Nanobody variants against the addiction module toxin RelE

The target was the addiction module toxin RelE from the Microgenomates group: MVSQIRFTADSRKSFEKLRNKKLQSRITQALQKLSQNPLSGKKLQGRLKDTYSLRVWPYRVLYEFDNKKDIIITDIKHRKDVYR

The starting nanobody, numbered sequentially along the chain, was: EVQLVESGGGLVQPGRSLTLSCAASGFTFSGYISGWYRQAPGKQRELVAAISDGDKSYADSVKGRFTISRDNAKNSIYLQMNSLRPEDTALYYCARFGFDSSGYFTSVWGQGTQVTVSS

Computed backbone of the complex, before any changes:
């Protein structure tokens, strides 16, 4: 079973602002793997307890699940900024 | 209906060249990230080359030997593969990534074209 992926408006803007096309392609590949194994990211703690983090160094792709178990990409942040 | 159809694969000797073609229907490549991926038996599918509006990128293993290009008039992308090596043997897929009209980030894949490099 392959989960569908959506971006919030903010995360879509962040993705499109990446100037490195190789990084965009690496993120895209990571998302395809995530759709096949949605729980493969690291579950975050504290105020981000409903959020998962997928590593695409040096960035993290933050995501959550909606009611239909679709993957919602909520942010793309440098790994230093995940909790900010 | 959105489709990608690859062609141009075959059996070639090491050191030779091939050109792969991927024709799109149901959409235009402009505005999307597209590229070539390959999968050898028992291995994971890997990126070979990607192209978007105004930029190209390559896997390190093919840089300097392969060139991706796009022809918007023919609604096609191409992979020129020079100095082929046995380790380039794989099923080569064309793929497109981007946001569809419903707002989902989706991928579309072709069926693949086999490239075999052998003495």
């Amino acid at each position: 079973m392959v989960s569908q992926i959506r971006f919030t408006a903010d995360s879509r803007k962040s993705f499109e602002k990446l100037r490195n096309k190789k990084l965009q392609s690496r993120i895209t590949q990571a998302l395809q793997k995530l759709s096949q194994n949605p729980l493969s990211g690291k579950k975050l703690q504290g105020r981000l307890k409903d959020t998962y983090s997928l590593r695409v160094w040096p960035y993290r792709v933050l995501y959550e699940f909606d009611n239909k178990k679709d993957i919602i990409i909520t942010d793309i942040k440098h790994r230093k900024d995940v909790y900010r | 209906e959105v489709q990608l159809v690859e062609s141009g694969g075959g059996l070639v000797q090491p050191g030779r060249s091939l050109t792969l073609s991927c024709a799109a229907s149901g959409f235009t490549f402009s505005g999307y990230i597209s590229g070539w991926y390959r999968q050898a038996p028992g291995k994971q599918r890997e990126l070979v080359a990607a192209i978007s509006d105004g930029d190209k990128s390559y896997a390190d293993s093919v840089k300097g030997r392969f060139t991706i290009s796009r022809d918007n008039a023919k609604n096609s992308i191409y992979l020129q593969m020079n100095s082929l090596r046995p380790e380039d043997t794989a099923l080569y897929y064309c793929a497109r990534f981007g946001f569809d009209s419903s707002g989902y980030f989706t991928s579309v894949w072709g069926q693949g074209t086999q490239v075999t490099v052998s003495s």

Every structure described here, and every gain, loss or tie in binding, was estimated by computation rather than measured.

1. Y58A+S107P changed the binder's Tyr58 in CDR2 and Ser107 in CDR3, neither of which consistently touched the target. The variant was predicted to bind about as strongly as the starting design, which remained the running best. Ala58 made no lasting contact and Pro107 only grazed target Gln32. Elsewhere, binder Asp55, Phe105 and Trp109 lost their packing against target Lys21, Leu31 and Gln32, respectively, at no apparent net cost.

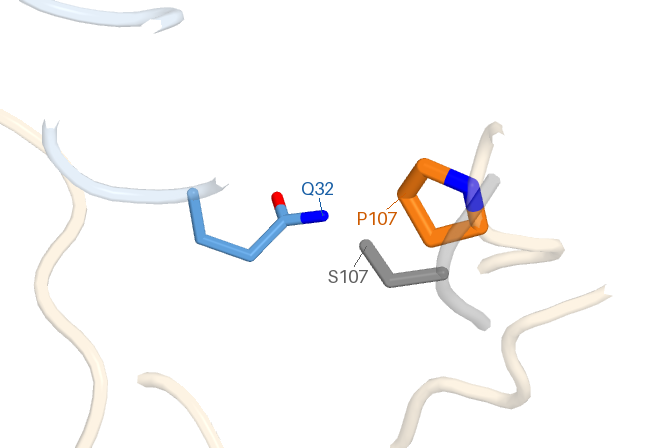
S107P is shown beside target Gln32, with the old side chain in gray, the new one in orange and the target in blue. In every panel, a dashed line is a polar contact in that particular model; the discussion ignores those that don't recur across predictions.

2. S57D replaced a CDR2 serine that rested against target Lys22. The predicted outcome was a gain in binding, and this variant became the running best. Asp57 lay against the same lysine, so the likely difference was charge: a carboxylate should suit a helical stretch of the target carrying Lys21, Lys22 and Arg26.

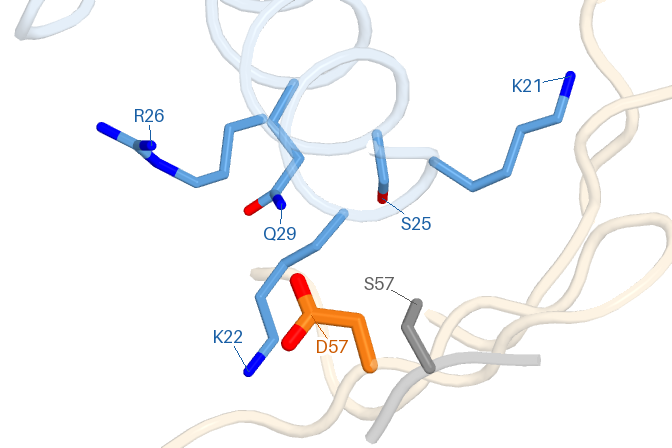
S57D is shown with target Lys21, Lys22, Ser25, Arg26 and Gln29.

3. F99K put lysine in place of a CDR3 phenylalanine that sat against target Phe7, Arg12 and Phe15. All told, the variant was expected to bind far more weakly than the running best. No reliable bound structure emerged, so its contacts could not be read. A flexible, positive side chain was probably a poor partner for two aromatic rings and an arginine.

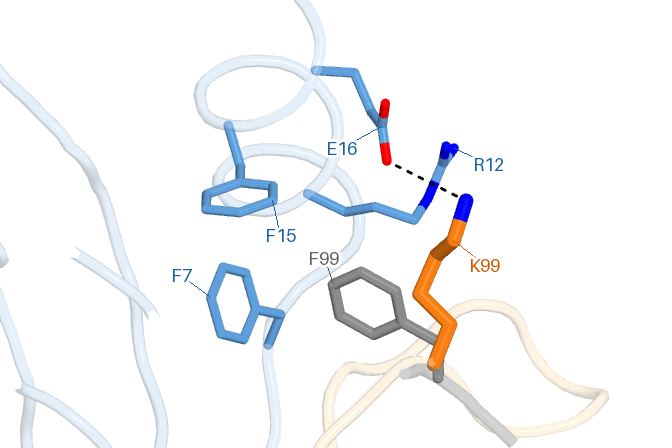
F99K is shown with target Phe7, Arg12, Phe15 and Glu16.

4. S102G removed the side chain of a CDR3 serine that only brushed target Arg6. The computed binding verdict was no real change, and the serine was kept. Gly102 brushed the same arginine, suggesting that the hydroxyl had contributed little.

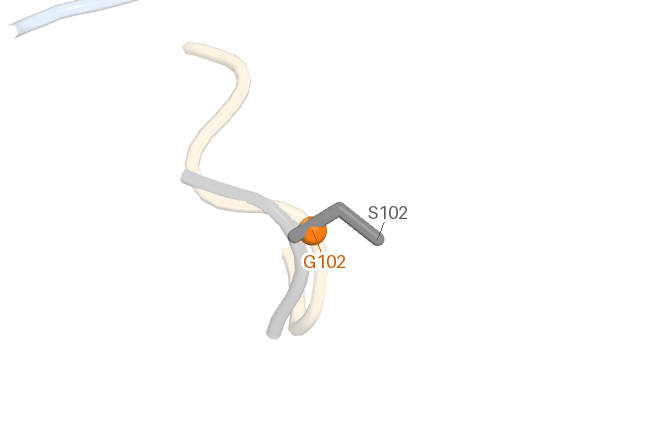
S102G is shown with no target residue near enough to draw.

5. F99Q exchanged the binder's ring beside target Phe7, Arg12 and Phe15 for a neutral amide. Carrying this mutation, the modelled complex appeared much less stable than the running best, and the binder could not be placed with confidence. Since glutamine is uncharged, repulsion alone could not explain both this result and F99K. Loss of aromatic packing was the likelier common cause.

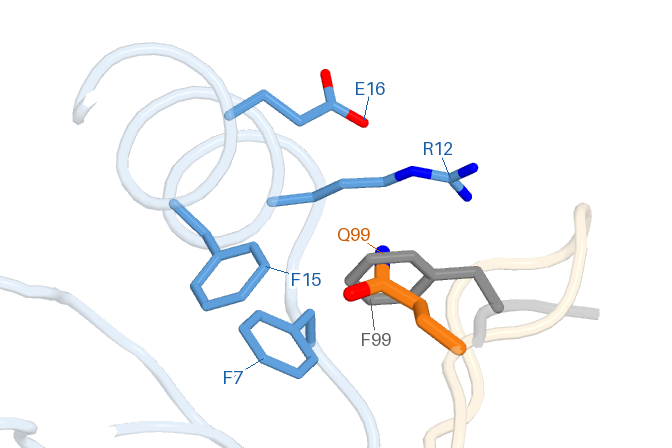
F99Q is shown among target Phe7, Arg12, Phe15 and Glu16.

6. K56S+S107P altered a CDR2 lysine with no stable target contact and the CDR3 serine that now grazed target Gln32. In the prediction, this variant seemed to bind far more strongly than the running best, so both mutations were carried forward alongside S57D. Ser56 made no lasting contact, and Pro107 still only grazed Gln32. Elsewhere, binder Ile33, Tyr37 and Gln44 gained packing against target Thr28, Gln32 and Gln36, respectively, while binder Ile33, Asp55 and Asp57 lost it against target Phe15, Lys21 and Lys22. Removing a positive charge may have suited this basic target, and proline may have stiffened CDR3. Neither mutation was tested alone, and S107P had already appeared in a neutral pair, so the credit could not be assigned.

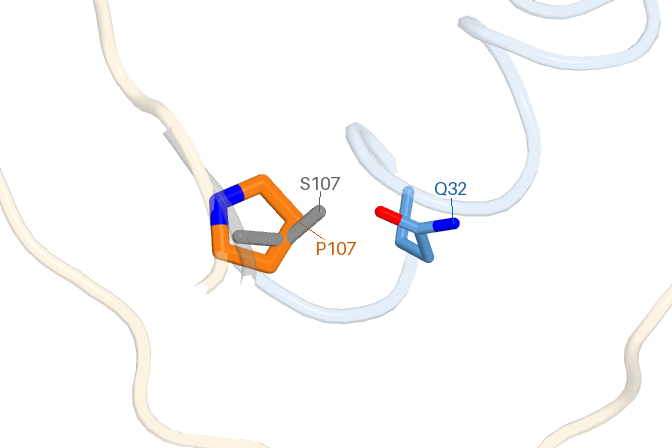
S107P is shown next to target Gln32.

7. D57S restored the original CDR2 serine, replacing an aspartate that by now only skimmed target Arg26. The predicted outcome was a large loss of binding relative to the running best. Ser57 formed a hydrogen bond to target Gln29, while binder Trp109 lost its packing against target Gln32. Together with variant 2, this suggested that negative charge near the basic helix was worth more than that hydrogen bond, since electrostatic attraction does not require close contact.

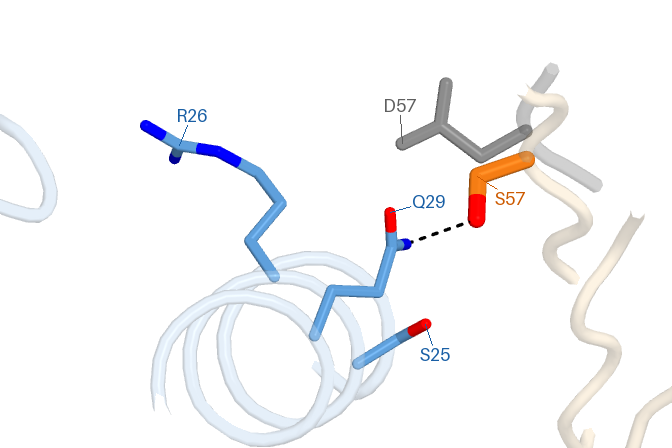
D57S is shown with target Ser25, Arg26 and Gln29.

8. S102G was tried on the updated running best, where this CDR3 serine had no persistent target contact. Overall, the variant was predicted to bind no differently and was not adopted. Gly102 did not engage the target either, and any added loop flexibility seemed to matter little.

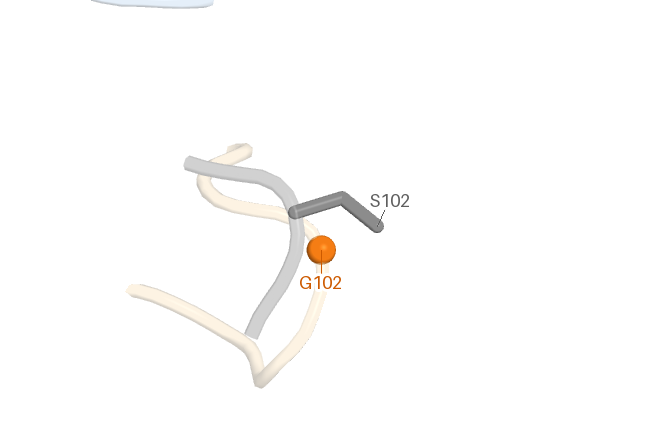
S102G is shown alone, as no target residue lies close by.

9. S52A+F97I changed a CDR2 serine that lightly touched target Lys21 and a CDR3 phenylalanine lying on target Thr28 and Gln32. The computed verdict was much worse binding than the running best. The binder shifted, with Ala52 against target Lys21 and Ile97 against target Phe15 and Thr28. Binder Tyr37 traded packing on target Gln32 for a hydrogen bond to Ser25, binder Leu47 met target Lys22 and Ser25, and binder Ile33 came off target Ser25 and Thr28. Losing the broad ring may have unseated the binder, though the two mutations' effects could not be separated.

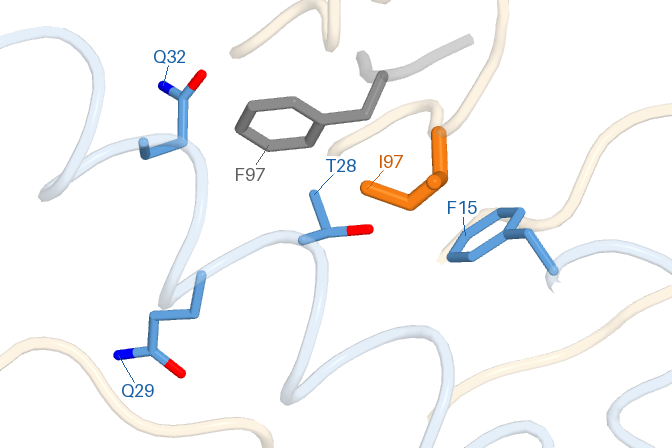
F97I is shown with target Phe15, Thr28, Gln29 and Gln32.

10. F99H placed an imidazole where the binder's phenyl ring met target Phe7, Arg12 and Phe15. With histidine there, the modelled complex looked far less stable than the running best and had no dependable binding geometry. A ring alone was apparently insufficient: histidine is smaller and more polar, and this patch probably needed phenylalanine's hydrophobic surface.

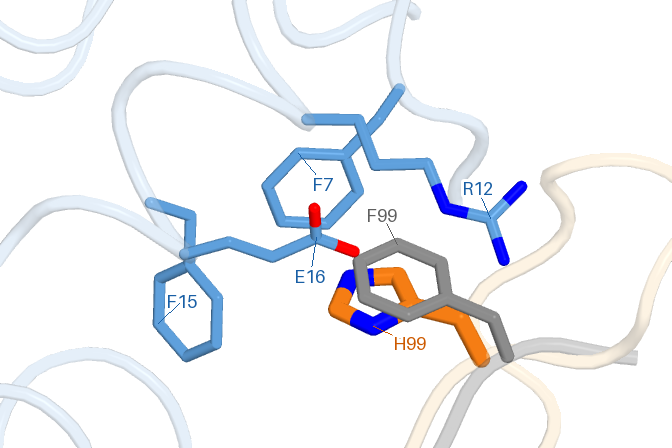
F99H is shown beside target Phe7, Arg12, Phe15 and Glu16.

11. I33Y+P107H replaced a CDR1 isoleucine nestled against target Gln24, Ser25 and Thr28, and the CDR3 proline at the edge of target Gln32. The variant was predicted to bind much less strongly than the running best. Tyr33 kept Ser25 and Thr28 but not Gln24, and His107 pressed against Gln32. Binder Phe97 and Phe105 gained packing with target Leu31 and Ile5, while binder Gln44 lost target Gln36. Tyrosine may have been too bulky, or the loop may have missed proline's rigidity; the contacts did not settle which.

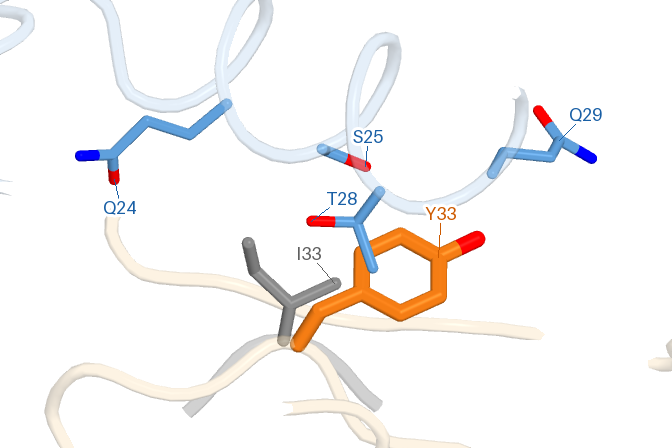
I33Y is shown with target Gln24, Ser25, Thr28 and Gln29.

12. G31I+Y104T changed a CDR1 glycine that grazed target Lys21 and a CDR3 tyrosine that lay along target Gln4 and Arg6 and hydrogen-bonded to Asp70. The expected outcome was a loss of binding against the running best. Ile31 still only grazed Lys21, and Thr104 scarcely reached target Gln4, Ile5 and Arg6, although binder Ser56 gained a backbone hydrogen bond to target Lys22. Threonine was plausibly too short to stand in for tyrosine, but a cost from G31I could not be excluded.

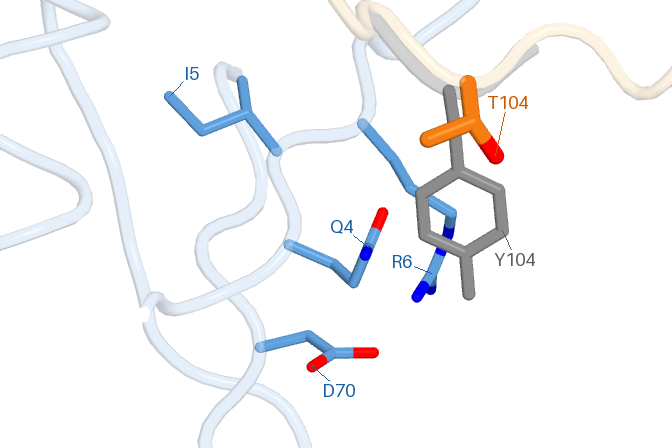
Y104T is shown with target Gln4, Ile5, Arg6 and Asp70.

13. F97G removed the CDR3 ring that covered target Thr28 and Gln32. All told, the variant was computed to bind far more weakly than the running best. Gly97 hardly reached either residue, binder Ile33 lost target Gln24, and binder Gln44 and Arg45 lost their hold on target Gln36. A new backbone hydrogen bond from binder Arg96 to target Gln32 and packing of binder Phe105 on target Ile5 did not compensate. The ring had probably filled space against the helix and supported the surrounding contacts.

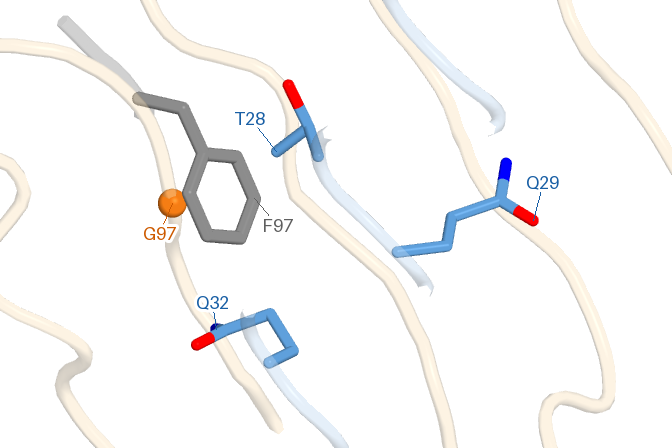
F97G is shown with target Thr28, Gln29 and Gln32.

14. S102F put a large aromatic group on the CDR3 position where serine had no regular target contact. Predicted binding held steady, and the running best was unchanged. Phe102 found no partner either, so this position seemed indifferent to side-chain size.

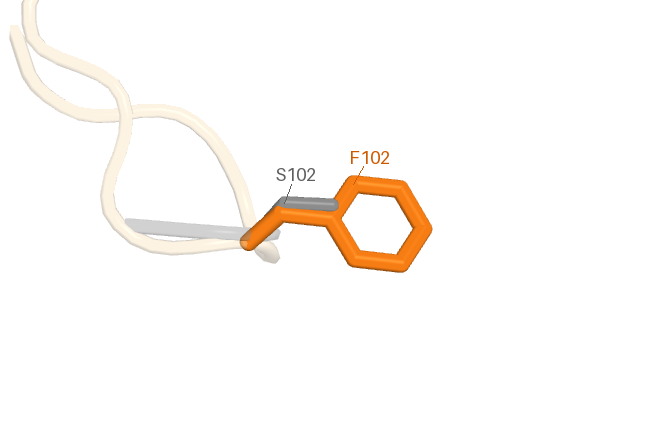
S102F is shown without target residues, none being close enough.

15. F97W enlarged the CDR3 ring that rested on target Thr28 and Gln32. Carrying tryptophan, the modelled complex appeared more stable than the running best, and the mutation was kept. Trp97 had the same partners, while target Gln32 gained a backbone hydrogen bond with binder Arg45 and lost packing with binder Trp109. The wider indole likely covered the helix surface more fully, consistent with the predicted loss for glycine.

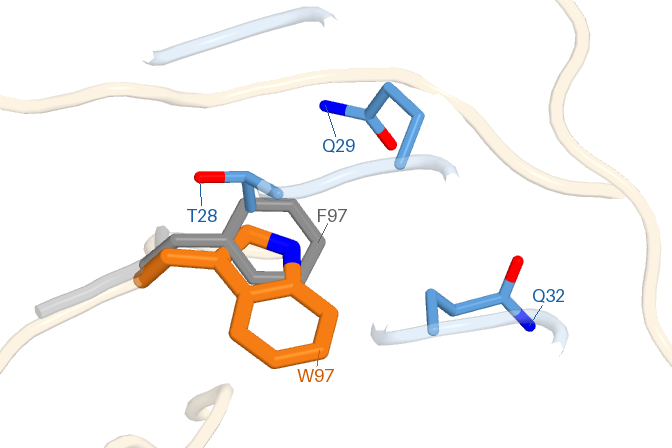
F97W is shown beside target Thr28, Gln29 and Gln32.

16. F105V shortened a CDR3 phenylalanine whose ring sat among target Phe7, Phe15, Thr28 and Leu31, and whose backbone hydrogen-bonded to that of target Ile5. In the prediction, the variant seemed to bind far less strongly than the running best, and no trustworthy complex was obtained. Valine is hydrophobic too, but it probably could not reach far enough to fill this pocket.

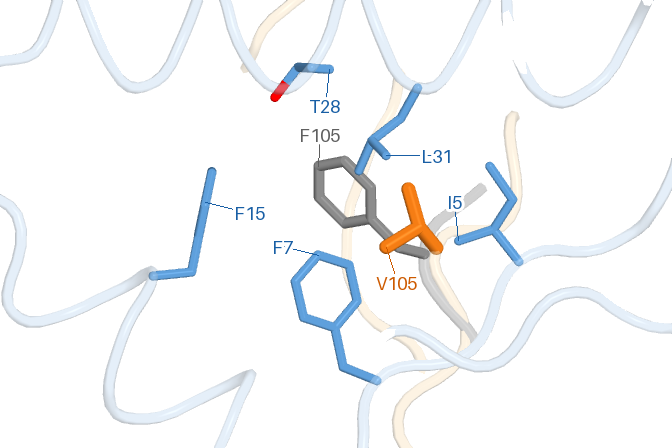
F105V is shown with target Ile5, Phe7, Phe15, Thr28 and Leu31.

17. W97S swapped the binder's indole on target Thr28 and Gln32 for a small polar side chain. The computed outcome was a large loss of binding compared with the running best. The bound arrangement was too uncertain to interpret, but the result echoed F97G and suggested that this site needed broad packing despite its polar partners.

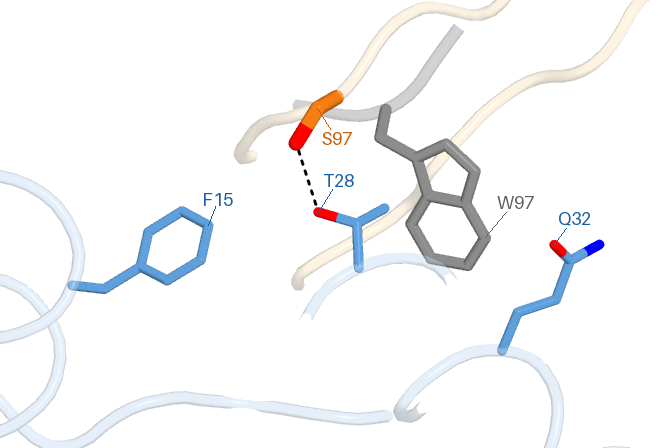
W97S is shown with target Phe15, Thr28 and Gln32.

The best design overall was variant 15, carrying K56S+S57D+F97W+S107P. It was predicted to bind far better than the starting nanobody, with a confidently modelled interface.

Its sequence was: EVQLVESGGGLVQPGRSLTLSCAASGFTFSGYISGWYRQAPGKQRELVAAISDGDSDYADSVKGRFTISRDNAKNSIYLQMNSLRPEDTALYYCARWGFDSSGYFTPVWGQGTQVTVSS

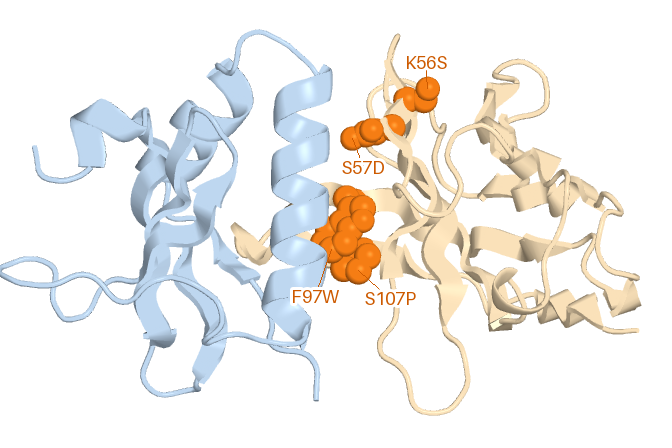
The whole final complex is shown with the target in pale blue, the binder in pale orange and the side chains that differ from the start as orange spheres.

The predictions favored an interface built on CDR3 aromatics. Binder Phe99 covered target Phe7, Arg12 and Phe15, and binder Phe105 filled the pocket of target Phe7, Phe15, Thr28 and Leu31. Position 97 did best with tryptophan over target Thr28 and Gln32. Binder Tyr104 reached target Asp70, while the backbones of its neighbors Gly103 and Phe105 paired with the target strand at Phe7 and Ile5. Binder Ile33 and the framework residues Tyr37, Gln44, Arg45 and Leu47 added contacts along the target from Gln24 to Gln36.

Around that core, the predictions favored a more negative CDR2, especially Asp57, along with Ser56 and Pro107 as a pair. Position 102 tolerated serine, glycine and phenylalanine alike. The changes to avoid were small side chains at 97 or 105, polar or charged ones at 99, and loss of the charge at 57. Replacing Ile33, Tyr104 or Pro107 also looked unfavorable, though that evidence came only from paired mutations.